The target was GrpE, a nucleotide exchange factor from Hyphomicrobiales: MEGIELTDQIDEKTVDLAELASEFWKLLRNYDRVVDAAPENLKGGLIAQAKYGNRRLALILERHGMHIETFDGAPYSANLPVTAVNAEDVVGERDSVIEQTLEPAIIIGTTAIRTGRVFLRAEKSLE

The starting binder was an antibody Fv with these heavy-chain and light-chain variable domains: VH: QITLKESGPTLVKPTQTLTLTCTFSGFSIATDWFSASWIRQPPGKALEWLALIFFSDRKSNNPSLKSRLTVTKDTSKNQVVLTMTNMDPVDTATYYCARLAVGPRGFYWGQGTLVTVSS VL: DIQMTQSPSSLSTSVGDRVTITCRASQGIYNYLAWYQQKPGKAPKLLIYEASKLQSGVASRFSGSGSGTDFTFTISSLQPEDVATYFCQQTYSASFTFGQGTKLEIK

Structure prediction before any mutation:
Amino acid sequence: MEGIELTDQIDEKTVDLAELASEFWKLLRNYDRVVDAAPENLKGGLIAQAKYGNRRLALILERHGMHIETFDGAPYSANLPVTAVNAEDVVGERDSVIEQTLEPAIIIGTTAIRTGRVFLRAEKSLE
Amino acid sequence: QITLKESGPTLVKPTQTLTLTCTFSGFSIATDWFSASWIRQPPGKALEWLALIFFSDRKSNNPSLKSRLTVTKDTSKNQVVLTMTNMDPVDTATYYCARLAVGPRGFYWGQGTLVTVSS
Amino acid sequence: DIQMTQSPSSLSTSVGDRVTITCRASQGIYNYLAWYQQKPGKAPKLLIYEASKLQSGVASRFSGSGSGTDFTFTISSLQPEDVATYFCQQTYSASFTFGQGTKLEIK
């Protein structure tokens, strides 16, 4: 994030809500793994619950001017509000993509008050 | 340097659909964090925010205009597009696109394009 | 949507005078407020962001203060080139609503 000391101008409850939102989002993402492993005849209901949970999270955050950003599949650049957990594994690669968002960015307005954490993969020629 | 340019028709008849395109230069909407807004200003009146799209493709429309607005992006052309249905003479305004991003250098506006709606 | 109430709607004063414009939000927006200058036929120009931070290239006679719901924009000594309409904008929550503007004129 360019040059902004966001925590000095945001109240304590807003920071706590953003942290809680990130933790809840991670639980929902882990729930998706349960859904993927579930028997096919149960997946429809489990998918519906995941969508409901994500929508509830989004609505609660929206009342506080917040939203979540994820970056799965995006080309990586230093201009994204993320920290790569495996940056040294792709040093020297010309192109890398975000394989997975591990923690989302939390945004108020157009400002990230919490940076995301991502896992990178070097982009390879297919074929 | 970052610049934005609006393009599209300047005269539209009532009930027609307006399509405006904002073309970005100096940064890439495919790789750079951004949010882009469409904003209008009727002659002599206040600015009115219309729609927003984020890097993530998250979108929001002004609720007073309901489903008349669609905003999309085309990363291969470095463009954001606004579509507004059922135009009416009260929609006559200068339409701006604006890029809002984090930090002191993130606020950029296009020059605007006047759209007149008349029979 | 967060309502932005700007005051006054117009102001006429003399070169060299101190100008004060206020903006009130219908709910707390922390410091996520911007001030713009707009001259006829031109796009708005950002002057102040995050309530009090001066945009690069903007004259130091412009300043902003406030947080929460009550915000103030000040021109310390009015210059002839400052004749314009001034807007606040909340930058806290999508819809990013604008104040109705303050038209500033010189007597």

The site centred on two stretches of GrpE, Glu62 to Pro81 and Ile107 to Thr111. The heavy-chain loops covered much of the first and shared the second with the light chain, which also reached target Gln9, Thr14, His64 and Gly65. Residues are numbered sequentially along each chain, without an antibody scheme. All structures and binding outcomes here were computed rather than measured.

The first variant combined heavy-chain p.Ala30Arg and p.Ser35Val with light-chain p.Tyr32Phe and p.Tyr92Leu. The alanine and serine had only grazed target Pro75 and Thr110, respectively. Both tyrosines had rested on target Ile108, and light-chain Tyr92 had also touched Gly65 and hydrogen-bonded to the backbone of His64 and Gly109. The variant's affinity was estimated to be higher than the starting binder's, and it became the current lead.

The arginine now lay against target Pro75, the phenylalanine added Ile10, and heavy-chain Trp33 gained hydrogen bonds to Glu69 and Asn79. The valine still made little contact, and the leucine lost its predecessor's hydrogen bonds. Better packing may have outweighed that loss, but no single substitution could be credited.

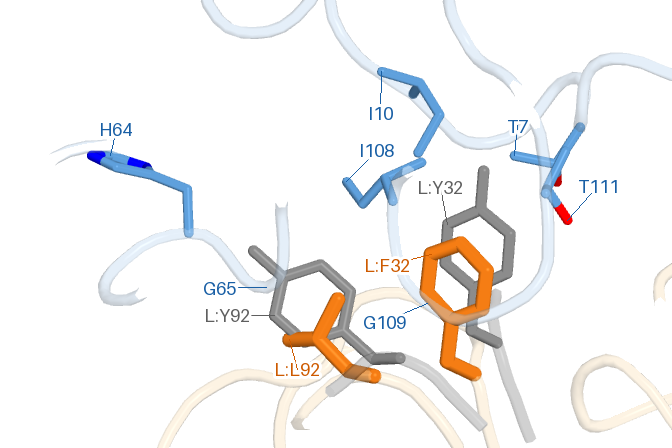
Light-chain p.Tyr92Leu and p.Tyr32Phe near target Ile10, His64, Gly65 and Ile108, with old side chains gray, new ones orange and target residues blue. The close-ups each come from a single predicted structure, whose polar contacts are dashed; the text follows the consensus of the predictions, so the two can differ.

Light-chain p.Tyr30Glu replaced a CDR-L1 tyrosine that hydrogen-bonded to target Thr14. This binder was expected to bind far less avidly than the current lead and was dropped. It could not be placed reliably on GrpE, though trading a ring for a negative charge near target Asp11 was a plausible cause.

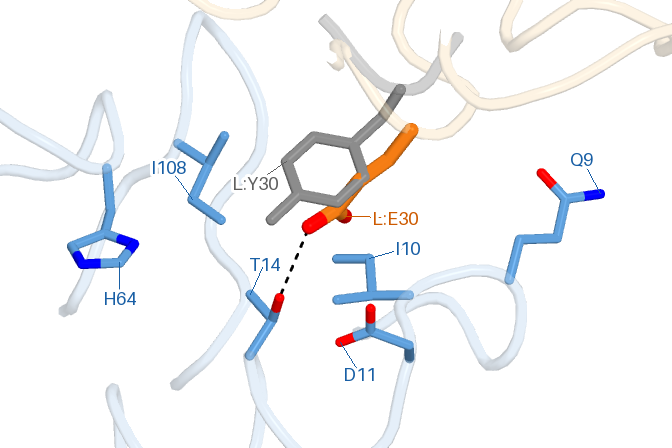
Light-chain p.Tyr30Glu with target Ile10, Asp11 and Thr14.

Heavy-chain p.Ala101Gly removed a CDR-H3 methyl group at a position that just brushed target Thr110. Predicted recognition was much poorer, so alanine stayed. No dependable pose emerged, and so slight a contact did not explain the loss. Glycine may have made the loop too flexible.

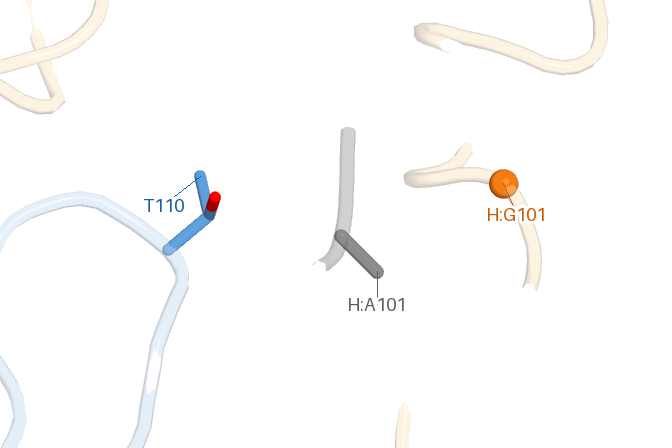
Heavy-chain p.Ala101Gly beside target Thr110, overlaid on the earlier design's pose.

In CDR-H2, heavy-chain p.Phe54Asn changed a ring that leaned on target His67. The substitution was predicted to be highly detrimental to binding and was discarded. The binding geometry was uncertain, but a small polar amide probably could not replace the broad face that phenylalanine offered the histidine.

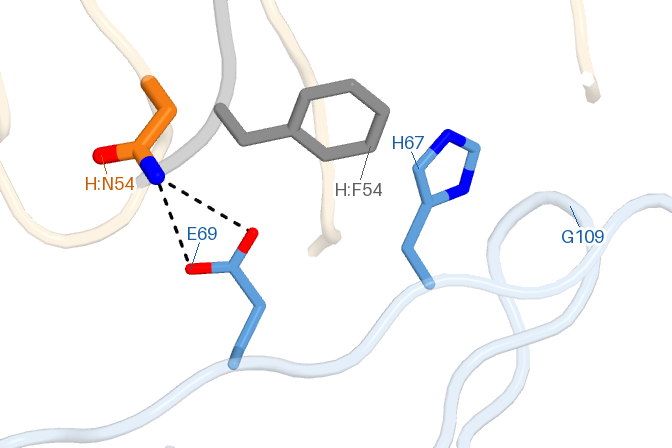
Heavy-chain p.Phe54Asn with target His67, Glu69 and Gly109.

Heavy-chain p.Asp32Trp altered a CDR-H1 residue that sat against target Asn79 and hydrogen-bonded to it. Estimated affinity fell far below that of the current lead, which was kept. The complex had no trustworthy arrangement. Tryptophan lacks aspartate's hydrogen-bond-accepting oxygens, and its bulk may also have crowded the target loop.

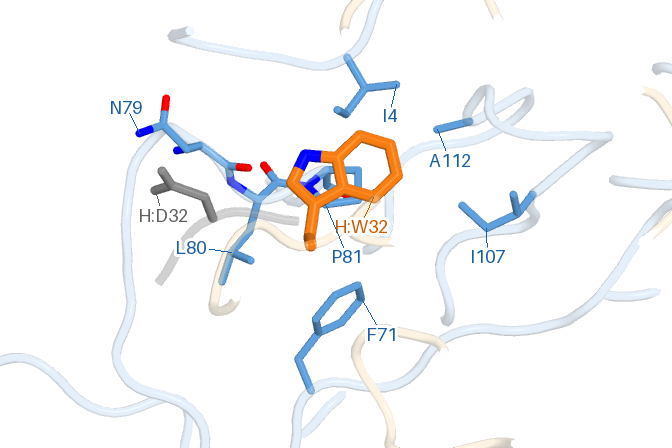
Heavy-chain p.Asp32Trp near target Asn79, Leu80 and Pro81, superimposed on the earlier design's pose.

Heavy-chain p.Phe55Thr replaced the ring covering target Phe71, Ala74 and Leu80. This binder was expected to hold GrpE much less avidly and was set aside. Its contacts could not be assigned with confidence, but short, polar threonine seemed a poor match for that hydrophobic patch.

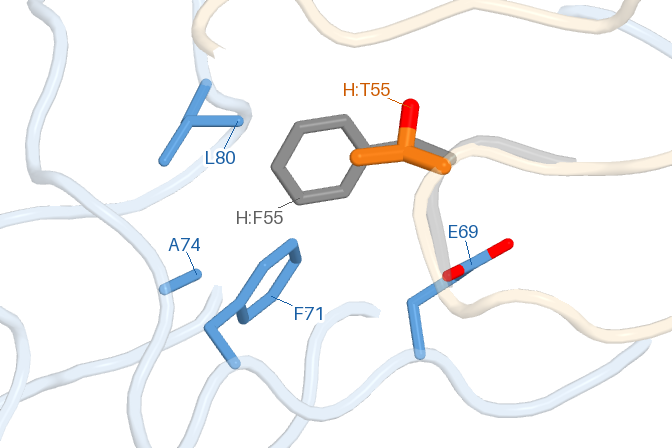
Heavy-chain p.Phe55Thr with target Phe71, Ala74 and Leu80.

Heavy-chain p.Phe55Leu offered the same patch an aliphatic side chain in place of the ring. Modelled recognition was far poorer than the current lead's, and phenylalanine remained. Again there was no reliable pose. Together, the threonine and leucine results suggested that the patch needed the size or flat shape of a ring as well as hydrophobicity.

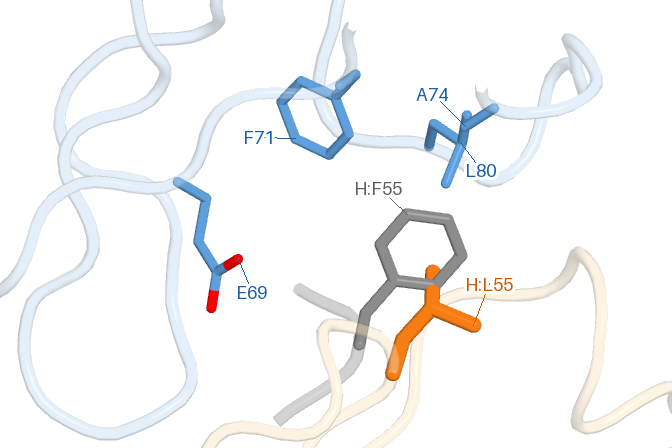
Heavy-chain p.Phe55Leu with target Phe71, Ala74 and Leu80.

Heavy-chain p.Arg58Tyr exchanged a CDR-H2 arginine that, in the current lead, formed a salt bridge with target Glu62 and rested on His67. The substitution was predicted to benefit binding and was carried forward. Tyrosine hydrogen-bonded to Glu62 and packed against both target residues, while heavy-chain Trp33 and Ser56 settled against target Glu69. A rigid ring with a polar tip apparently more than repaid the lost charge pair.

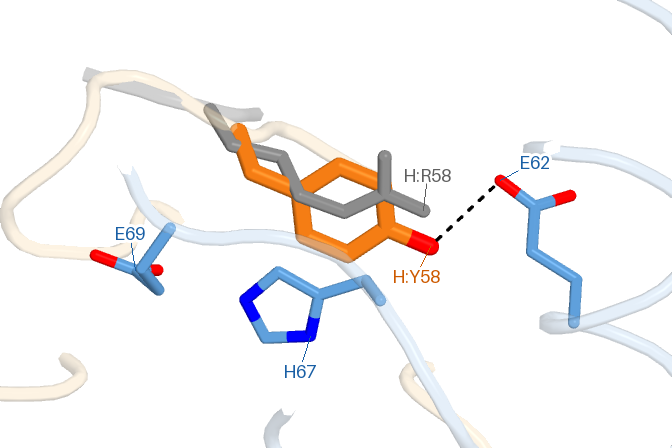
Heavy-chain p.Arg58Tyr with target Glu62, His67 and Glu69.

Light-chain p.Tyr30Glu was then tried on this new lead, where the tyrosine touched target Ile10 and bonded to Thr14. Affinity was estimated to be far lower, and the substitution was rejected. Glutamate kept the Thr14 bond but lost Ile10 and sat close to target Asp11. The binder shifted, separating heavy-chain Tyr58 from target Glu62 and costing light-chain Asn31 its packing on Gln9. Repulsion between the acids likely contributed.

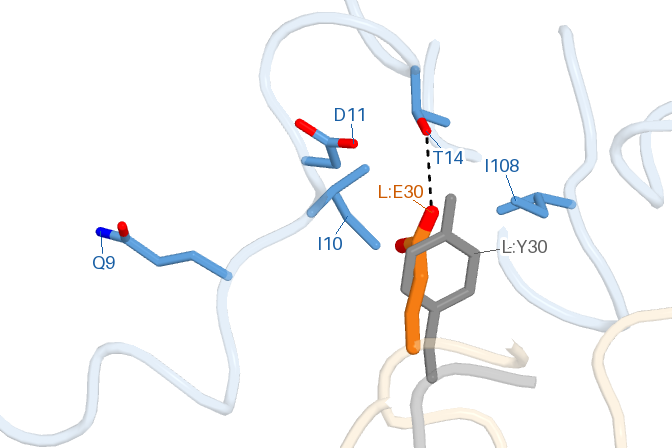
Light-chain p.Tyr30Glu among target Gln9, Ile10, Asp11 and Thr14.

Heavy-chain p.Asp32Leu put a similarly sized nonpolar residue in place of the partner of target Asn79. The binder was expected to bind far less avidly than the current lead, so aspartate was retained. No convincing pose was found. Since leucine fared like tryptophan, the missing polar interaction was a likelier shared cause than bulk alone.

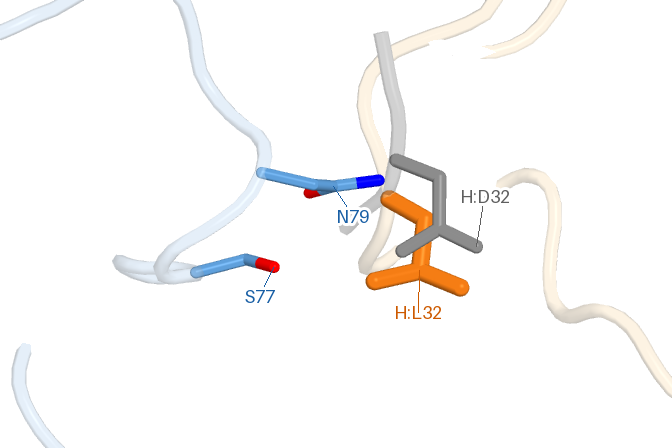
Heavy-chain p.Asp32Leu beside target Ser77 and Asn79.

Heavy-chain p.Tyr58Val shortened the side chain spanning target Glu62 and His67. Predicted recognition was poorer, and the current lead stood. Valine still met His67 but no longer engaged Glu62, presumably because it lacked both the reach and the hydroxyl.

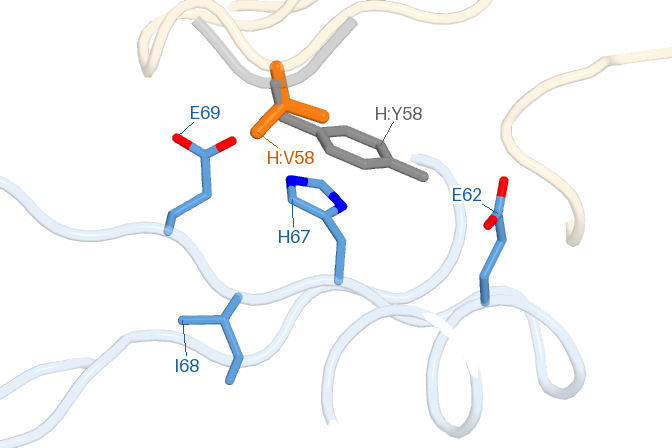
Heavy-chain p.Tyr58Val with target Glu62, His67 and Glu69.

Heavy-chain p.Tyr58Thr swapped that same partner of Glu62 and His67 for a small hydroxyl-bearing residue. This was predicted to be very detrimental to binding and was not kept. Threonine lost both contacts and only skimmed target Glu69. Its hydroxyl probably could not reach Glu62, and it offered His67 less nonpolar surface than valine had.

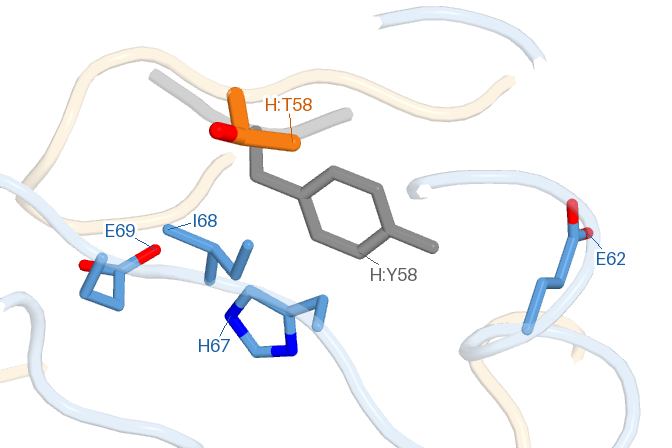
Heavy-chain p.Tyr58Thr with target Glu62, His67 and Glu69.

Light-chain p.Leu92Tyr restored the original CDR-L3 residue where leucine lay against target Gly65 and Ile108. Estimated affinity was higher, making this variant the current lead. Tyrosine kept those contacts, packed against target His64, bonded to its backbone and recovered the backbone-to-backbone bond with Gly109. Light-chain Asn31 also regained its bond to target Gln9, and light-chain Phe96 its contact with Gly109. The first variant had therefore probably improved despite its leucine.

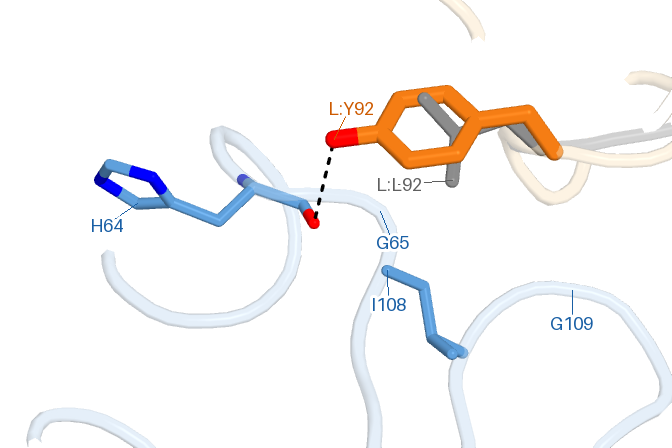
Light-chain p.Leu92Tyr with target His64, Gly65, Ile108 and Gly109.

Another variant joined heavy-chain p.Phe55Ser and p.Val102Asp to light-chain p.Tyr30Met and p.Asn31Ser. On the target, the phenylalanine had covered the Phe71 patch, the valine had grazed Thr110, the tyrosine had engaged Ile10 and Thr14, and the asparagine had bonded to Gln9. The binder was expected to bind much less avidly, and none of these substitutions was kept.

Heavy-chain Ser55 left the patch, and heavy-chain Asp102 scarcely reached target Asn79. Light-chain Met30 kept Ile10 but lost Thr14, while light-chain Ser31 preserved the Gln9 bond. Elsewhere, heavy-chain Phe54 gained contact with Glu69, but heavy-chain Asp32, Ser56 and Tyr58 each lost an interaction. Removing the Phe55 ring was a reasonable suspect given the earlier variants, though its share could not be separated.

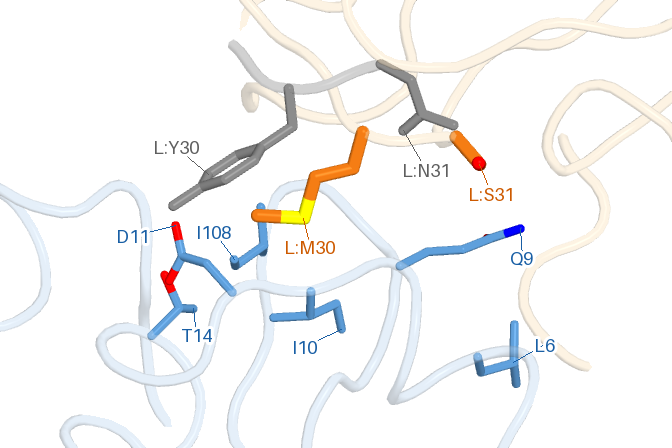
Light-chain p.Tyr30Met and p.Asn31Ser near target Gln9, Ile10 and Thr14.

Heavy-chain p.Asp32Gln, p.Ser56Asn and p.Val102Thr came together with light-chain p.Thr91Leu. The aspartate and serine had hydrogen-bonded to target Asn79 and Glu69, respectively, while the other two residues had lightly touched the Thr110 loop. Modelled recognition was far poorer, leaving the current lead in place. Without a credible pose the cause stayed open, although disturbing two polar contacts may have been costly.

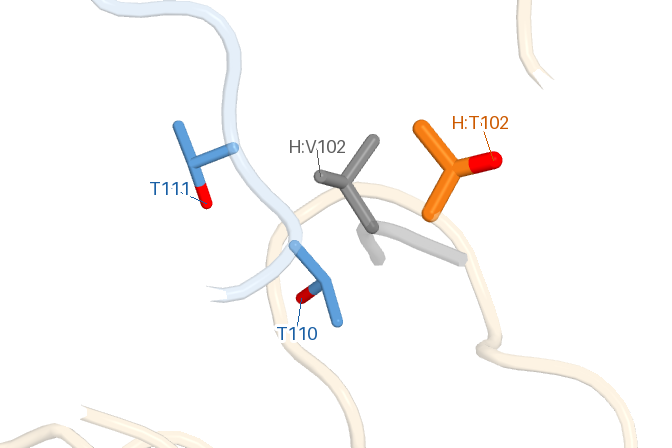
Heavy-chain p.Val102Thr near target Thr110 and Thr111, overlaid on the earlier design's pose.

Light-chain p.Tyr92His put a smaller ring where tyrosine contacted target His64, Gly65, Ile108 and Gly109. It was predicted to be roughly neutral for binding, and tyrosine stayed. Histidine kept the Ile108 packing and Gly109 backbone bond but lost His64 and Gly65, and light-chain Asn31 lost its Gln9 bond. Both rings supported the Gly109 bond that leucine lacked, suggesting that it mattered more than reaching His64.

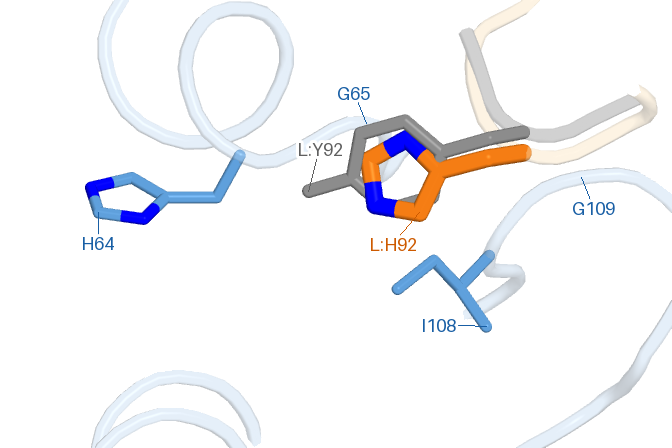
Light-chain p.Tyr92His with target His64, Gly65, Ile108 and Gly109.

The best design overall carried heavy-chain p.Ala30Arg, p.Ser35Val and p.Arg58Tyr with light-chain p.Tyr32Phe. Its predicted binding was far better than the starting binder's, with moderate confidence in the modelled interface.

Its sequence was: VH: QITLKESGPTLVKPTQTLTLTCTFSGFSIRTDWFVASWIRQPPGKALEWLALIFFSDYKSNNPSLKSRLTVTKDTSKNQVVLTMTNMDPVDTATYYCARLAVGPRGFYWGQGTLVTVSS VL: DIQMTQSPSSLSTSVGDRVTITCRASQGIYNFLAWYQQKPGKAPKLLIYEASKLQSGVASRFSGSGSGTDFTFTISSLQPEDVATYFCQQTYSASFTFGQGTKLEIK

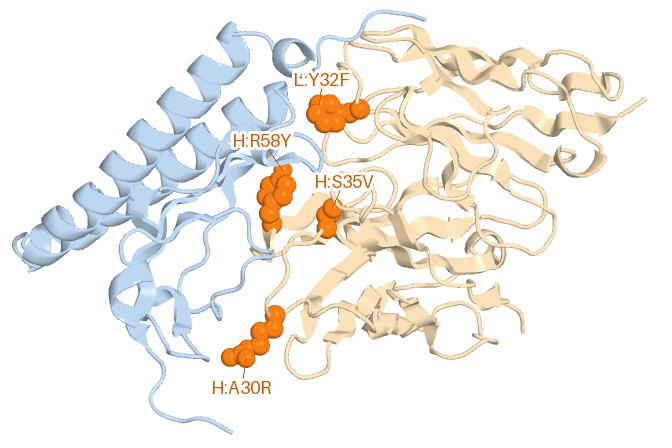
The whole final complex, with GrpE pale blue, the binder pale orange and side chains that differ from the start as orange spheres.

Against this face of GrpE, the predictions favored aromatic side chains in CDR-H2: heavy-chain Phe54 on target His67, heavy-chain Phe55 over Phe71, Ala74 and Leu80, and heavy-chain Tyr58 spanning Glu62 and His67. They also favored keeping heavy-chain Asp32 as a small polar partner for target Asn79, next to heavy-chain Trp33, which made broad contact but was never varied. On the light chain, they preferred Tyr30 beside target Ile10 and Thr14, and tyrosine or histidine at position 92 against Ile108 and Gly109. They argued against shrinking the CDR-H2 rings, making heavy-chain position 32 hydrophobic, putting glycine at heavy-chain position 101, or placing an acid beside target Asp11.